# Reshaping a nanobody's interface with MraZ

The target was the bacterial transcriptional regulator MraZ.

Target sequence: MFIGEYQHAIDGKGRLAIPAKFRKQLARQAVVTRGLDNCLFVYPLTEWKELAEKLAALPMSQANSRAFARLMLAGAMDVDMDSQGRVLLPEYLREYAGLKKETVVVGLFNRLEIWDRTVWEKYRTKTEKQAEQIAEQMGELGV

Starting nanobody, numbered sequentially rather than by an antibody scheme: QVQLVESGGGLVQPGRSLRLSCAASGYSIISKTAAWYRQAPGKQRELVASIDFSGDTKYADSVKGRFTISRDNGKNTVYLQMNSLKPEDTAVYYCNVGAFGYWGQGTQVTVSS

Predicted complex (target, then binder):
Amino acid sequence: MFIGEYQHAIDGKGRLAIPAKFRKQLARQAVVTRGLDNCLFVYPLTEWKELAEKLAALPMSQANSRAFARLMLAGAMDVDMDSQGRVLLPEYLREYAGLKKETVVVGLFNRLEIWDRTVWEKYRTKTEKQAEQIAEQMGELGV
Amino acid sequence: QVQLVESGGGLVQPGRSLRLSCAASGYSIISKTAAWYRQAPGKQRELVASIDFSGDTKYADSVKGRFTISRDNGKNTVYLQMNSLKPEDTAVYYCNVGAFGYWGQGTQVTVSS
Repeated sequence: MFIGEYQHAIDGKGRLAIPAKFRKQLARQAVVTRGLDNCLFVYPLTEWKELAEKLAALPMSQANSRAFARLMLAGAMDVDMDSQGRVLLPEYLREYAGLKKETVVVGLFNRLEIWDRTVWEKYRTKTEKQAEQIAEQMGELGV
Repeated sequence: QVQLVESGGGLVQPGRSLRLSCAASGYSIISKTAAWYRQAPGKQRELVASIDFSGDTKYADSVKGRFTISRDNGKNTVYLQMNSLKPEDTAVYYCNVGAFGYWGQGTQVTVSS
């Protein structure tokens, strides 16, 4: 399982080292796609295949189903990890997430997220200030 | 539509050279690992060489020092330079690219006197 957050730099070519703790579970092959809240989602290939099948099975008659499938499937790119544990992030995905030099890689159990460091700090500060309200809402959903 | 098209195979004498090309279309190789595999008649397909997106290479022991894998991202193409060819290099050579494991149709290389 992926847990924790780690700061890493992306280089001038768009290469990002995957935190060493995450490399075994991610394996050498992964899928990167558009994330929610202006980040990137990174899945191990096995987790991606399961998600992709679920997305492909959504009802095509529903506009929200088509929109979500387009966001996730059309934005997806398979990437390989190099011998130094790095992945090359496509430019269109870096632009989508607003990635600059400094990034944060966040573990979320079955996926990684890649955030611009500044965007992540703003998001974290906002959610920490709202922690009680968020916790109450999760309790209402049975969490 | 993803297509990988191998070319450059043929019949050559031992000690000669061939250069294989694998041109990709409908699919970018930039962020991917590419590899050449080969399969002789009656044998299992074996890895010959691989190159990751950073340009780091790996080779089967049987081809080290004789074969060189390379890539040209601008042409979306992977190459295999095969020098000092031997009869045991006779096989169909296949290009393989990416996490989803796309394959070409193969190109025949025959090395015989």

All structures and outcomes here were computed, and none was confirmed by experiment.

## CDR2 and CDR3 along the target's acidic stretch

The first step combined Phe53Ile and Ser54Arg in CDR2. In the prediction, this variant looked like a far worse binder than the starting design, which served as the reference. The binder's Phe53 had rested against the target's Arg15, Asp82, Arg86, Val87 and Leu88, while Ser54 hydrogen-bonded to target Asp82 and Arg86. The variant could not be placed reliably, so its contacts were unknown. Isoleucine may have covered less surface than the ring, or the new arginine may have been repelled by the target's own. Neither substitution was kept.

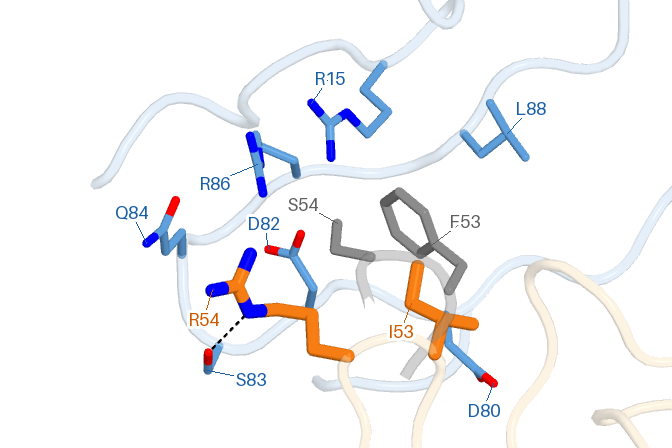
Phe53Ile and Ser54Arg near target Arg15, Asp82, Arg86 and Leu88, with old side chains in gray, new ones in orange and target residues in blue. Only one of the repeated predictions is pictured each time, with dashes for its possible hydrogen bonds; the text goes by what most predictions agree on, which may be fewer bonds.

The next step paired Ser54Asn with Ala99Thr in CDR3. For predicted binding, this was neither a gain nor a loss, and the reference stood. Asn54 kept the hydrogen bond to target Asp82 and exchanged target Arg86 for Arg15. Thr99 retained alanine's contacts with target Gln29 and Asp78 and added hydrogen bonds to target Val79 and Asp80. However, the binder's Asp52 lost its packing against target Asp82 and its bond to the backbone of target Ser83, so gains and losses may have cancelled.

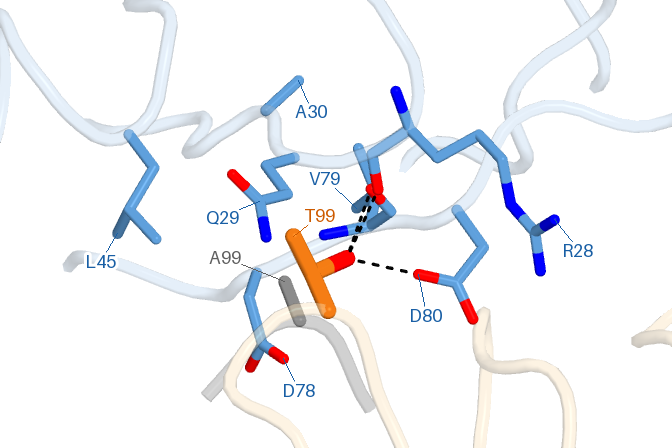
Ala99Thr beside target Arg28, Gln29, Asp78, Val79 and Asp80.

## The loops around target Asp78, Asp80 and Asp82

Ser31Val and Thr33Arg were then made together in CDR1. I read the prediction as a large loss for binding, and both were dropped. In the reference, the binder's Ser31 and Thr33 each formed a backbone hydrogen bond with target Asp80, and Ser31 also touched target Leu88. No dependable arrangement emerged for the variant. Backbone bonds require a close approach, which a long arginine might have obstructed, although the valine could also have contributed.

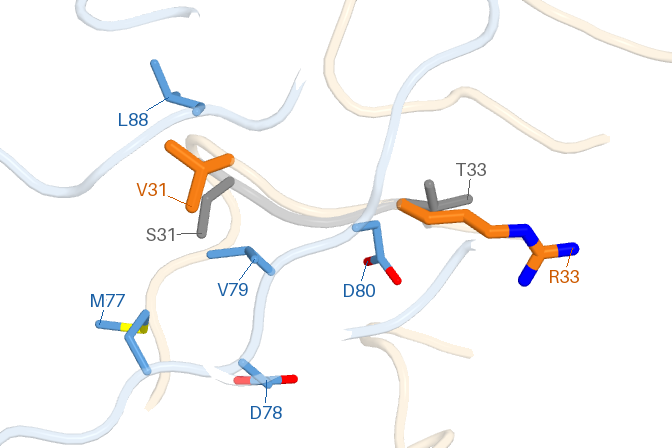
Ser31Val and Thr33Arg, laid onto the reference's pose, near target Asp78, Val79, Asp80 and Leu88.

The variant with Gly98Arg and Phe100His was modelled as a much poorer binder than the reference and was set aside. Gly98 had only grazed target Gln29, Asp78 and Asp80, whereas Phe100 lay against target Val31, Leu45, Trp48 and Asp78. That largely hydrophobic patch would be expected to suit phenylalanine better than the more polar histidine, and arginine needs much more room than glycine. With the variant's placement uncertain, either explanation was possible.

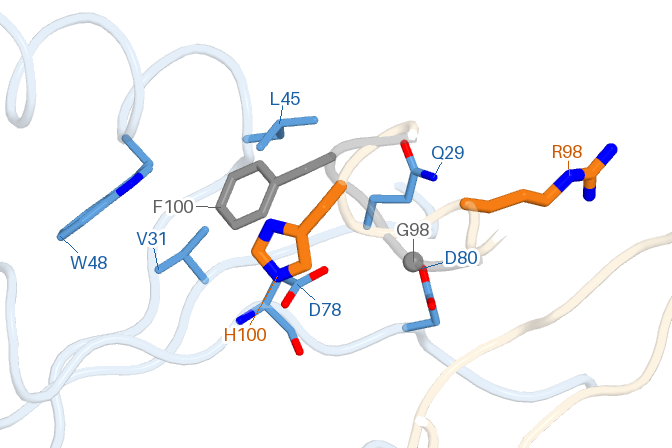
Gly98Arg and Phe100His, overlaid on the reference's pose, with target Gln29, Val31, Leu45, Trp48 and Asp78.

Asp52Lys and Phe53Arg came next. In terms of computed binding, they were a large setback, leaving the reference unchanged. The binder's Asp52 had sat close to the like-charged target Asp82, but it had also hydrogen-bonded to the backbone of target Ser83. The variant found no convincing position on MraZ. Any benefit from reversing the charge was perhaps outweighed by disturbing that bond, or by putting a cation where Phe53 had met target Arg15 and Arg86.

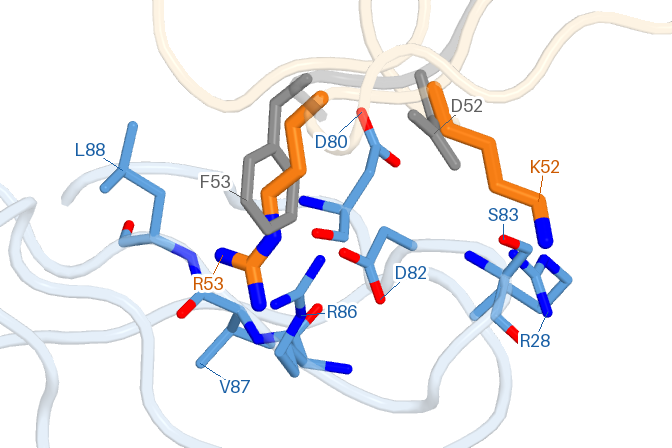
Asp52Lys and Phe53Arg, superimposed on the reference's pose, near target Asp82, Ser83, Arg86 and Leu88.

Thr33Asn was tried alone, and I took the prediction as a gain for binding. Like threonine, Asn33 lay against target Asp80 and formed a backbone hydrogen bond with it, but it also bonded to the backbone of target Met81. Its amide extends farther than threonine's hydroxyl, which probably brought this partner within reach. Nearby, the binder's Asp52 gained a hydrogen bond to target Ser83, and Phe53 met target Met81. This variant became the reference.

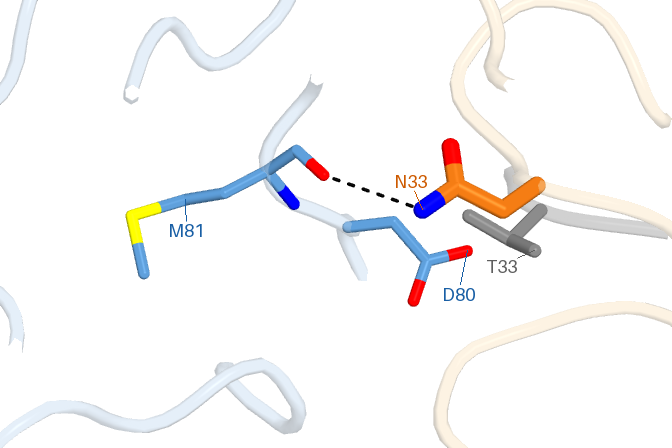
Thr33Asn beside target Asp80 and Met81.

## CDR1 and the target surface from Met77 to Leu88

With Ser31Phe and Lys32Trp added, the nanobody looked like a far weaker binder in the prediction, and the pair was discarded. Lys32 had formed a salt bridge with target Asp78 and a hydrogen bond to its backbone, while Ser31 had paired backbone to backbone with target Asp80. The modelled complex was too uncertain to show what replaced these contacts. Tryptophan cannot form a salt bridge and may have been too bulky, but its effect could not be separated from that of phenylalanine.

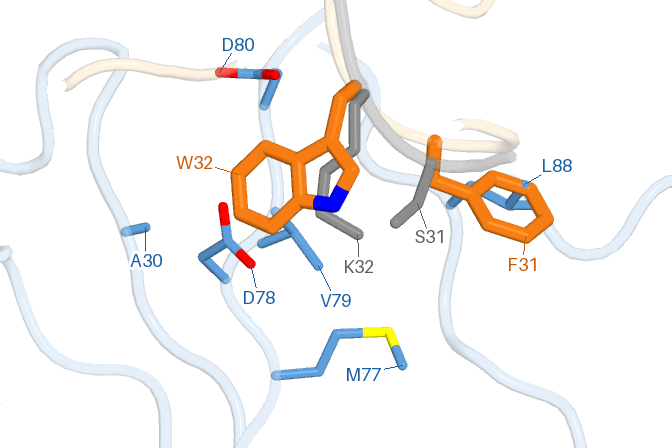
Ser31Phe and Lys32Trp, laid onto the reference's pose, near target Met77, Asp78, Asp80 and Leu88.

Tyr27Arg with Ser31Thr left expected binding about level with the reference, so neither was carried forward. Arg27 formed a salt bridge with target Asp78 in place of tyrosine's hydrogen bond and packing. Thr31 preserved serine's contacts, touched target Val79 and bonded to the backbone of target Asp78. Meanwhile, the binder's Lys32 and Ala99 gave up contacts with that same aspartate. The substitutions seemed to redistribute interactions around an already well-engaged residue.

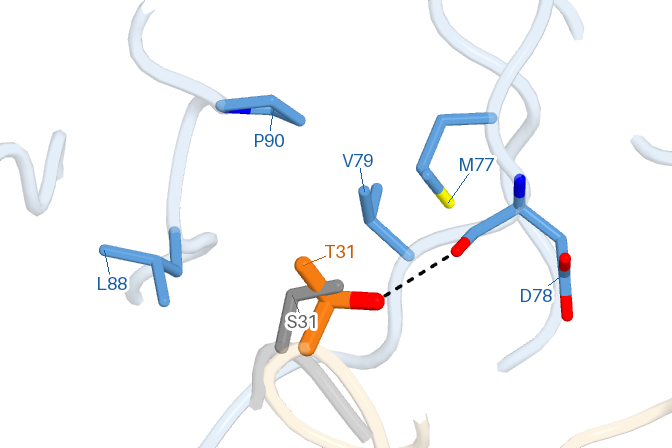
Ser31Thr among target Met77, Asp78, Val79, Leu88 and Pro90.

The following step joined Ile29Phe to the reversion Asn33Thr. As I saw it, this was a loss for predicted binding, and the reference was retained. Neither side chain at binder position 29 made lasting contact with MraZ. Thr33 hydrogen-bonded to target Arg28 and Asp80 but lacked the bond to the backbone of target Met81. The CDR2 contacts that had arrived with Asn33 disappeared too, and the binder's Lys58 approached the like-charged target Arg28. This supported the value of asparagine, although an indirect effect of Phe29 remained possible.

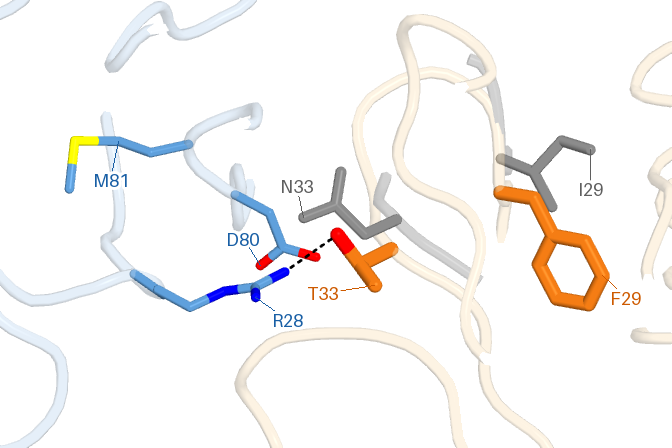
Ile29Phe and Asn33Thr with target Arg28, Asp80 and Met81.

The Ile30Tyr and Lys32Arg variant looked like a better binder in the prediction and became the reference. Ile30 had scarcely reached target Leu88, whereas Tyr30 settled against it. Arg32 kept the salt bridge with target Asp78 and traded lysine's other contacts there for packing against target Met77. The binder's Ala99 lost its packing against target Gln29. Fuller coverage of the leucine and methionine plausibly explained the gain, though the credit belonged to the pair.

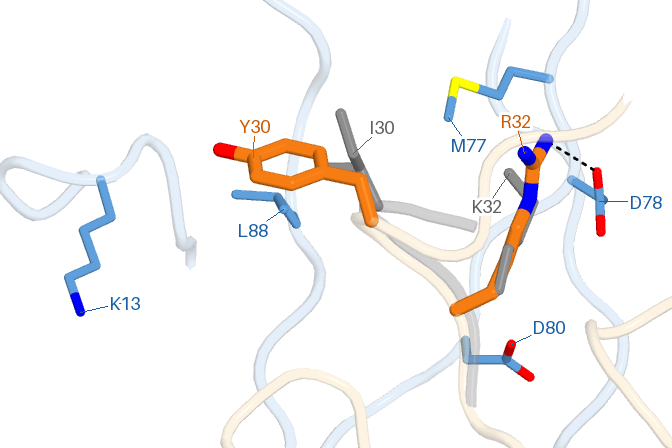
Ile30Tyr and Lys32Arg near target Met77, Asp78 and Leu88.

## CDR2 and the target loop from Asp80 to Ser83

Asn33Gln and Phe53Val were introduced together. For modelled binding they were a large move backward, and neither was kept. Asn33 had engaged target Asp80 and Met81, while Phe53 spanned the surface between target Arg15, Met81 and Leu88. No trustworthy complex was obtained. Glutamine's extra carbon may have misplaced the amide, and valine was probably too small to stand in for the ring.

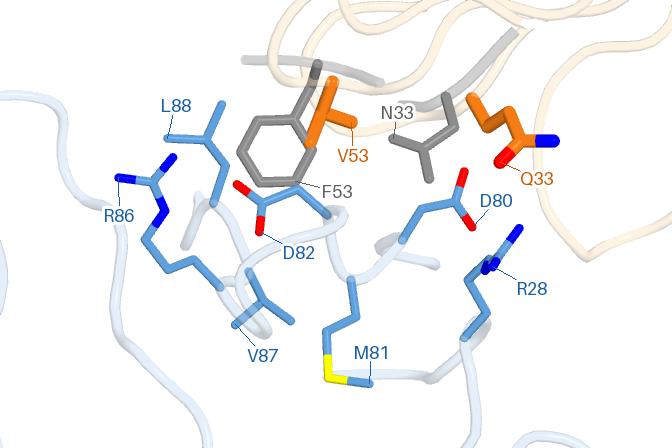
Asn33Gln and Phe53Val, overlaid on the reference's pose, near target Asp80, Met81, Arg86 and Leu88.

Next came Asp52Ser and Asp56Glu, which I read as a heavy loss for predicted binding. Ser52 still touched target Asp82 but lost aspartate's hydrogen bonds to target Ser83. Glu56 kept the contacts with Ser83 and added a bond to its backbone, yet brought its negative charge close to target Asp82. The binder's Ser54 also lost a bond to target Arg15. This polar network appeared sensitive to side-chain length, and both aspartates stayed.

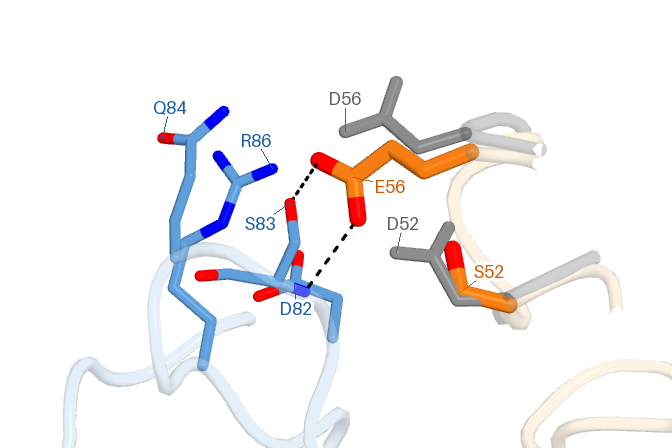
Asp52Ser and Asp56Glu around target Asp82, Ser83, Gln84 and Arg86.

The single-substitution Phe53Met variant was predicted to be a much worse binder than the reference and was rejected. Methionine still reached target Arg15, Asp82, Val87 and Leu88, but no longer Met81 or Arg86. Unlike the earlier pairs, this step isolated position 53 and suggested that hydrophobicity alone was insufficient. A broad, rigid ring probably filled the site better than a flexible chain.

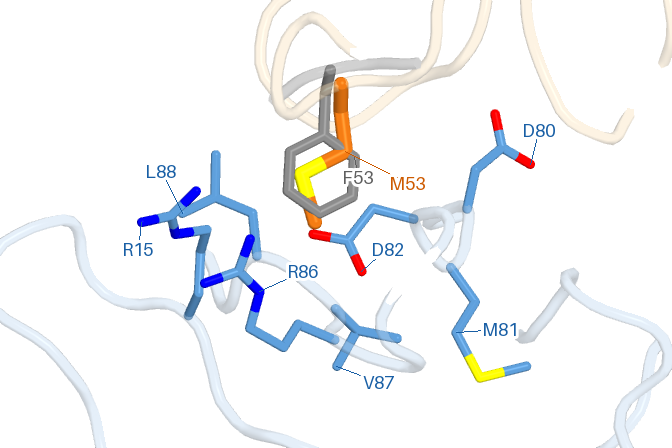
Phe53Met among target Arg15, Met81, Asp82, Arg86, Val87 and Leu88.

## Where the three loops meet the target

Gly98Ser was neither an advance nor a setback for computed binding, so glycine remained. Gly98 had brushed target Asp78 and Asp80, and serine made only glancing contact with Asp80. Elsewhere, the binder's Arg32 gained contact with target Asp80, while Phe53 lost target Arg86 and Ala99 lost a backbone bond to target Asp78. A small side chain seemed to be tolerated without adding anything useful.

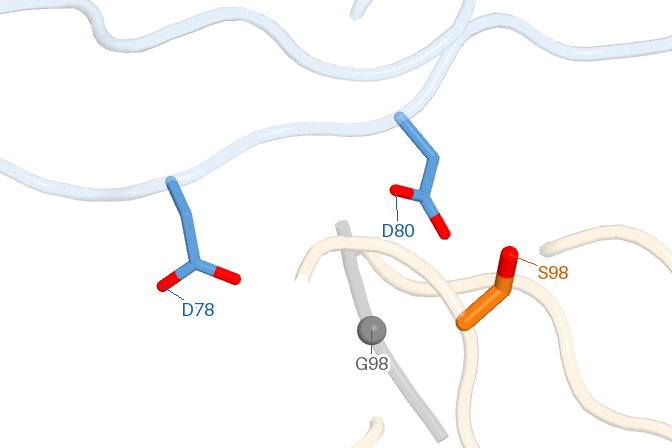
Gly98Ser beside target Asp78 and Asp80.

Ser31Tyr and Arg32His followed. To my eye, the prediction was a gain for binding, and both entered the reference. Ser31 had by then touched only target Leu88, whereas Tyr31 spread across target Met77, Leu88 and Pro90. His32 gave up arginine's salt bridge and Met77 contact, instead lying against target Asp78 and hydrogen-bonding to target Asp80. The binder's Phe100 added a backbone bond to target Asp78. Neither substitution was isolated, but in this setting a ring fitted at position 31 and the salt bridge was dispensable. In hindsight, tryptophan's bulk became a likelier cause of the Ser31Phe and Lys32Trp result.

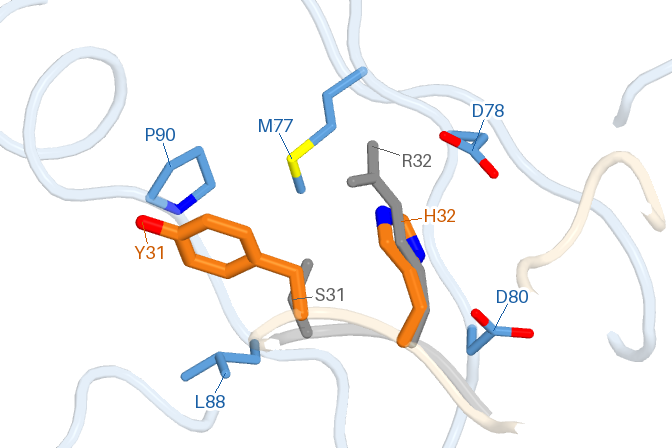
Ser31Tyr and Arg32His with target Met77, Asp78, Asp80, Leu88 and Pro90.

The variant with Gly98Arg alone looked like a far poorer binder when modelled, and it was not kept. Where glycine had hardly met the target, arginine formed a salt bridge with target Asp78. However, the binder's Tyr27 lost its packing against that aspartate, Asp56 its packing against target Ser83, and Ala99 a backbone bond to target Gln29. Since serine had been tolerated, accommodating a large, charged side chain probably cost more than the salt bridge returned.

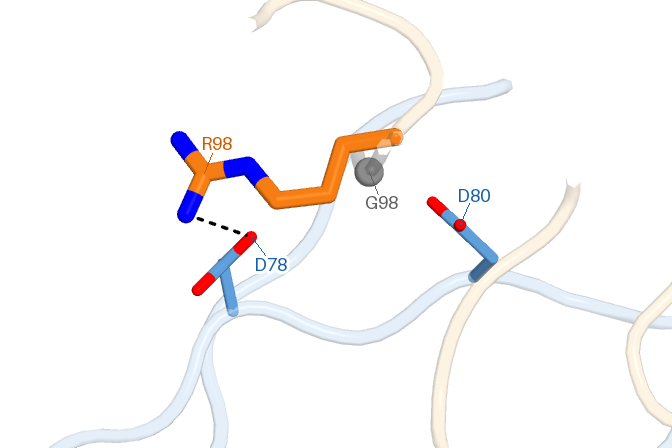
Gly98Arg beside target Asp78 and Asp80.

Asn33Gly was combined with Phe53Asn. In terms of expected binding, this was a steep decline, and the reference held. Asn33 had bonded to target Asp80 and Met81, and Phe53 had covered both along with target Arg15, Asp82, Val87 and Leu88. The variant could not be positioned with any certainty. Removing the amide at one site and the ring at the other presumably weakened adjoining parts of the interface.

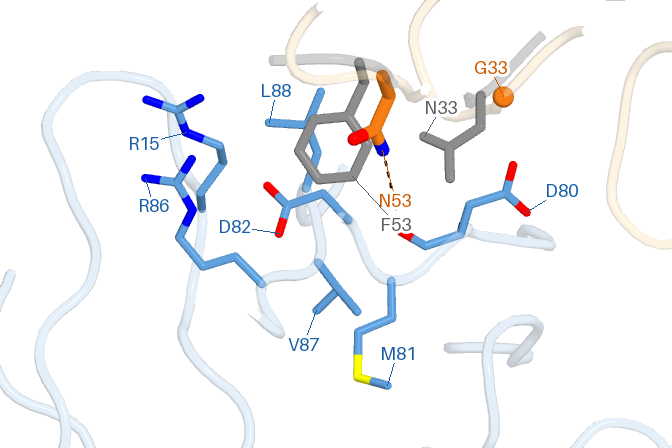
Asn33Gly and Phe53Asn, superimposed on the reference's pose, near target Arg15, Asp80, Met81, Asp82 and Leu88.

## The whole interface

The best design carried Ile30Tyr, Ser31Tyr, Lys32His (by way of arginine) and Thr33Asn, all in CDR1. It was predicted to bind far better than the starting nanobody, with moderate confidence in the modelled interface.

Final sequence: QVQLVESGGGLVQPGRSLRLSCAASGYSIYYHNAAWYRQAPGKQRELVASIDFSGDTKYADSVKGRFTISRDNGKNTVYLQMNSLKPEDTAVYYCNVGAFGYWGQGTQVTVSS

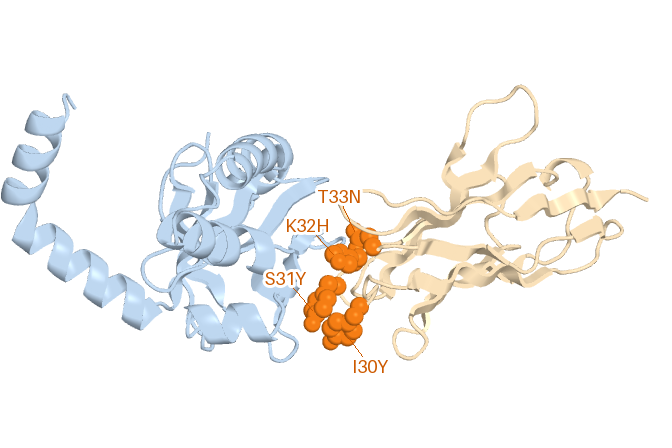
The final complex, with MraZ in pale blue, the nanobody in pale orange and the side chains that differ from the start as orange spheres.

In CDR1, the predictions favored tyrosines at positions 30 and 31 over the target's Met77, Leu88 and Pro90 patch, alongside a histidine at 32 that engaged target Asp78 and Asp80. Those preferences came from paired substitutions. Asparagine at 33, reaching the backbone of target Met81, was the only gain shown alone.

In CDR2, they favored keeping Phe53's aromatic ring, with short hydrogen-bonding side chains at 52, 54 and 56 facing target Asp82 and Ser83. In CDR3, they favored a small residue at 98, while the best design retained Ala99's backbone bonds and Phe100 against target Val31 and Leu45.

The predictions argued against replacing Phe53 with a non-aromatic residue, putting arginine at 98, or exchanging the CDR2 aspartates for serine and glutamate. Although the site was rich in aspartate, added positive charge never improved predicted binding. Close packing and well-placed hydrogen bonds appeared to matter more.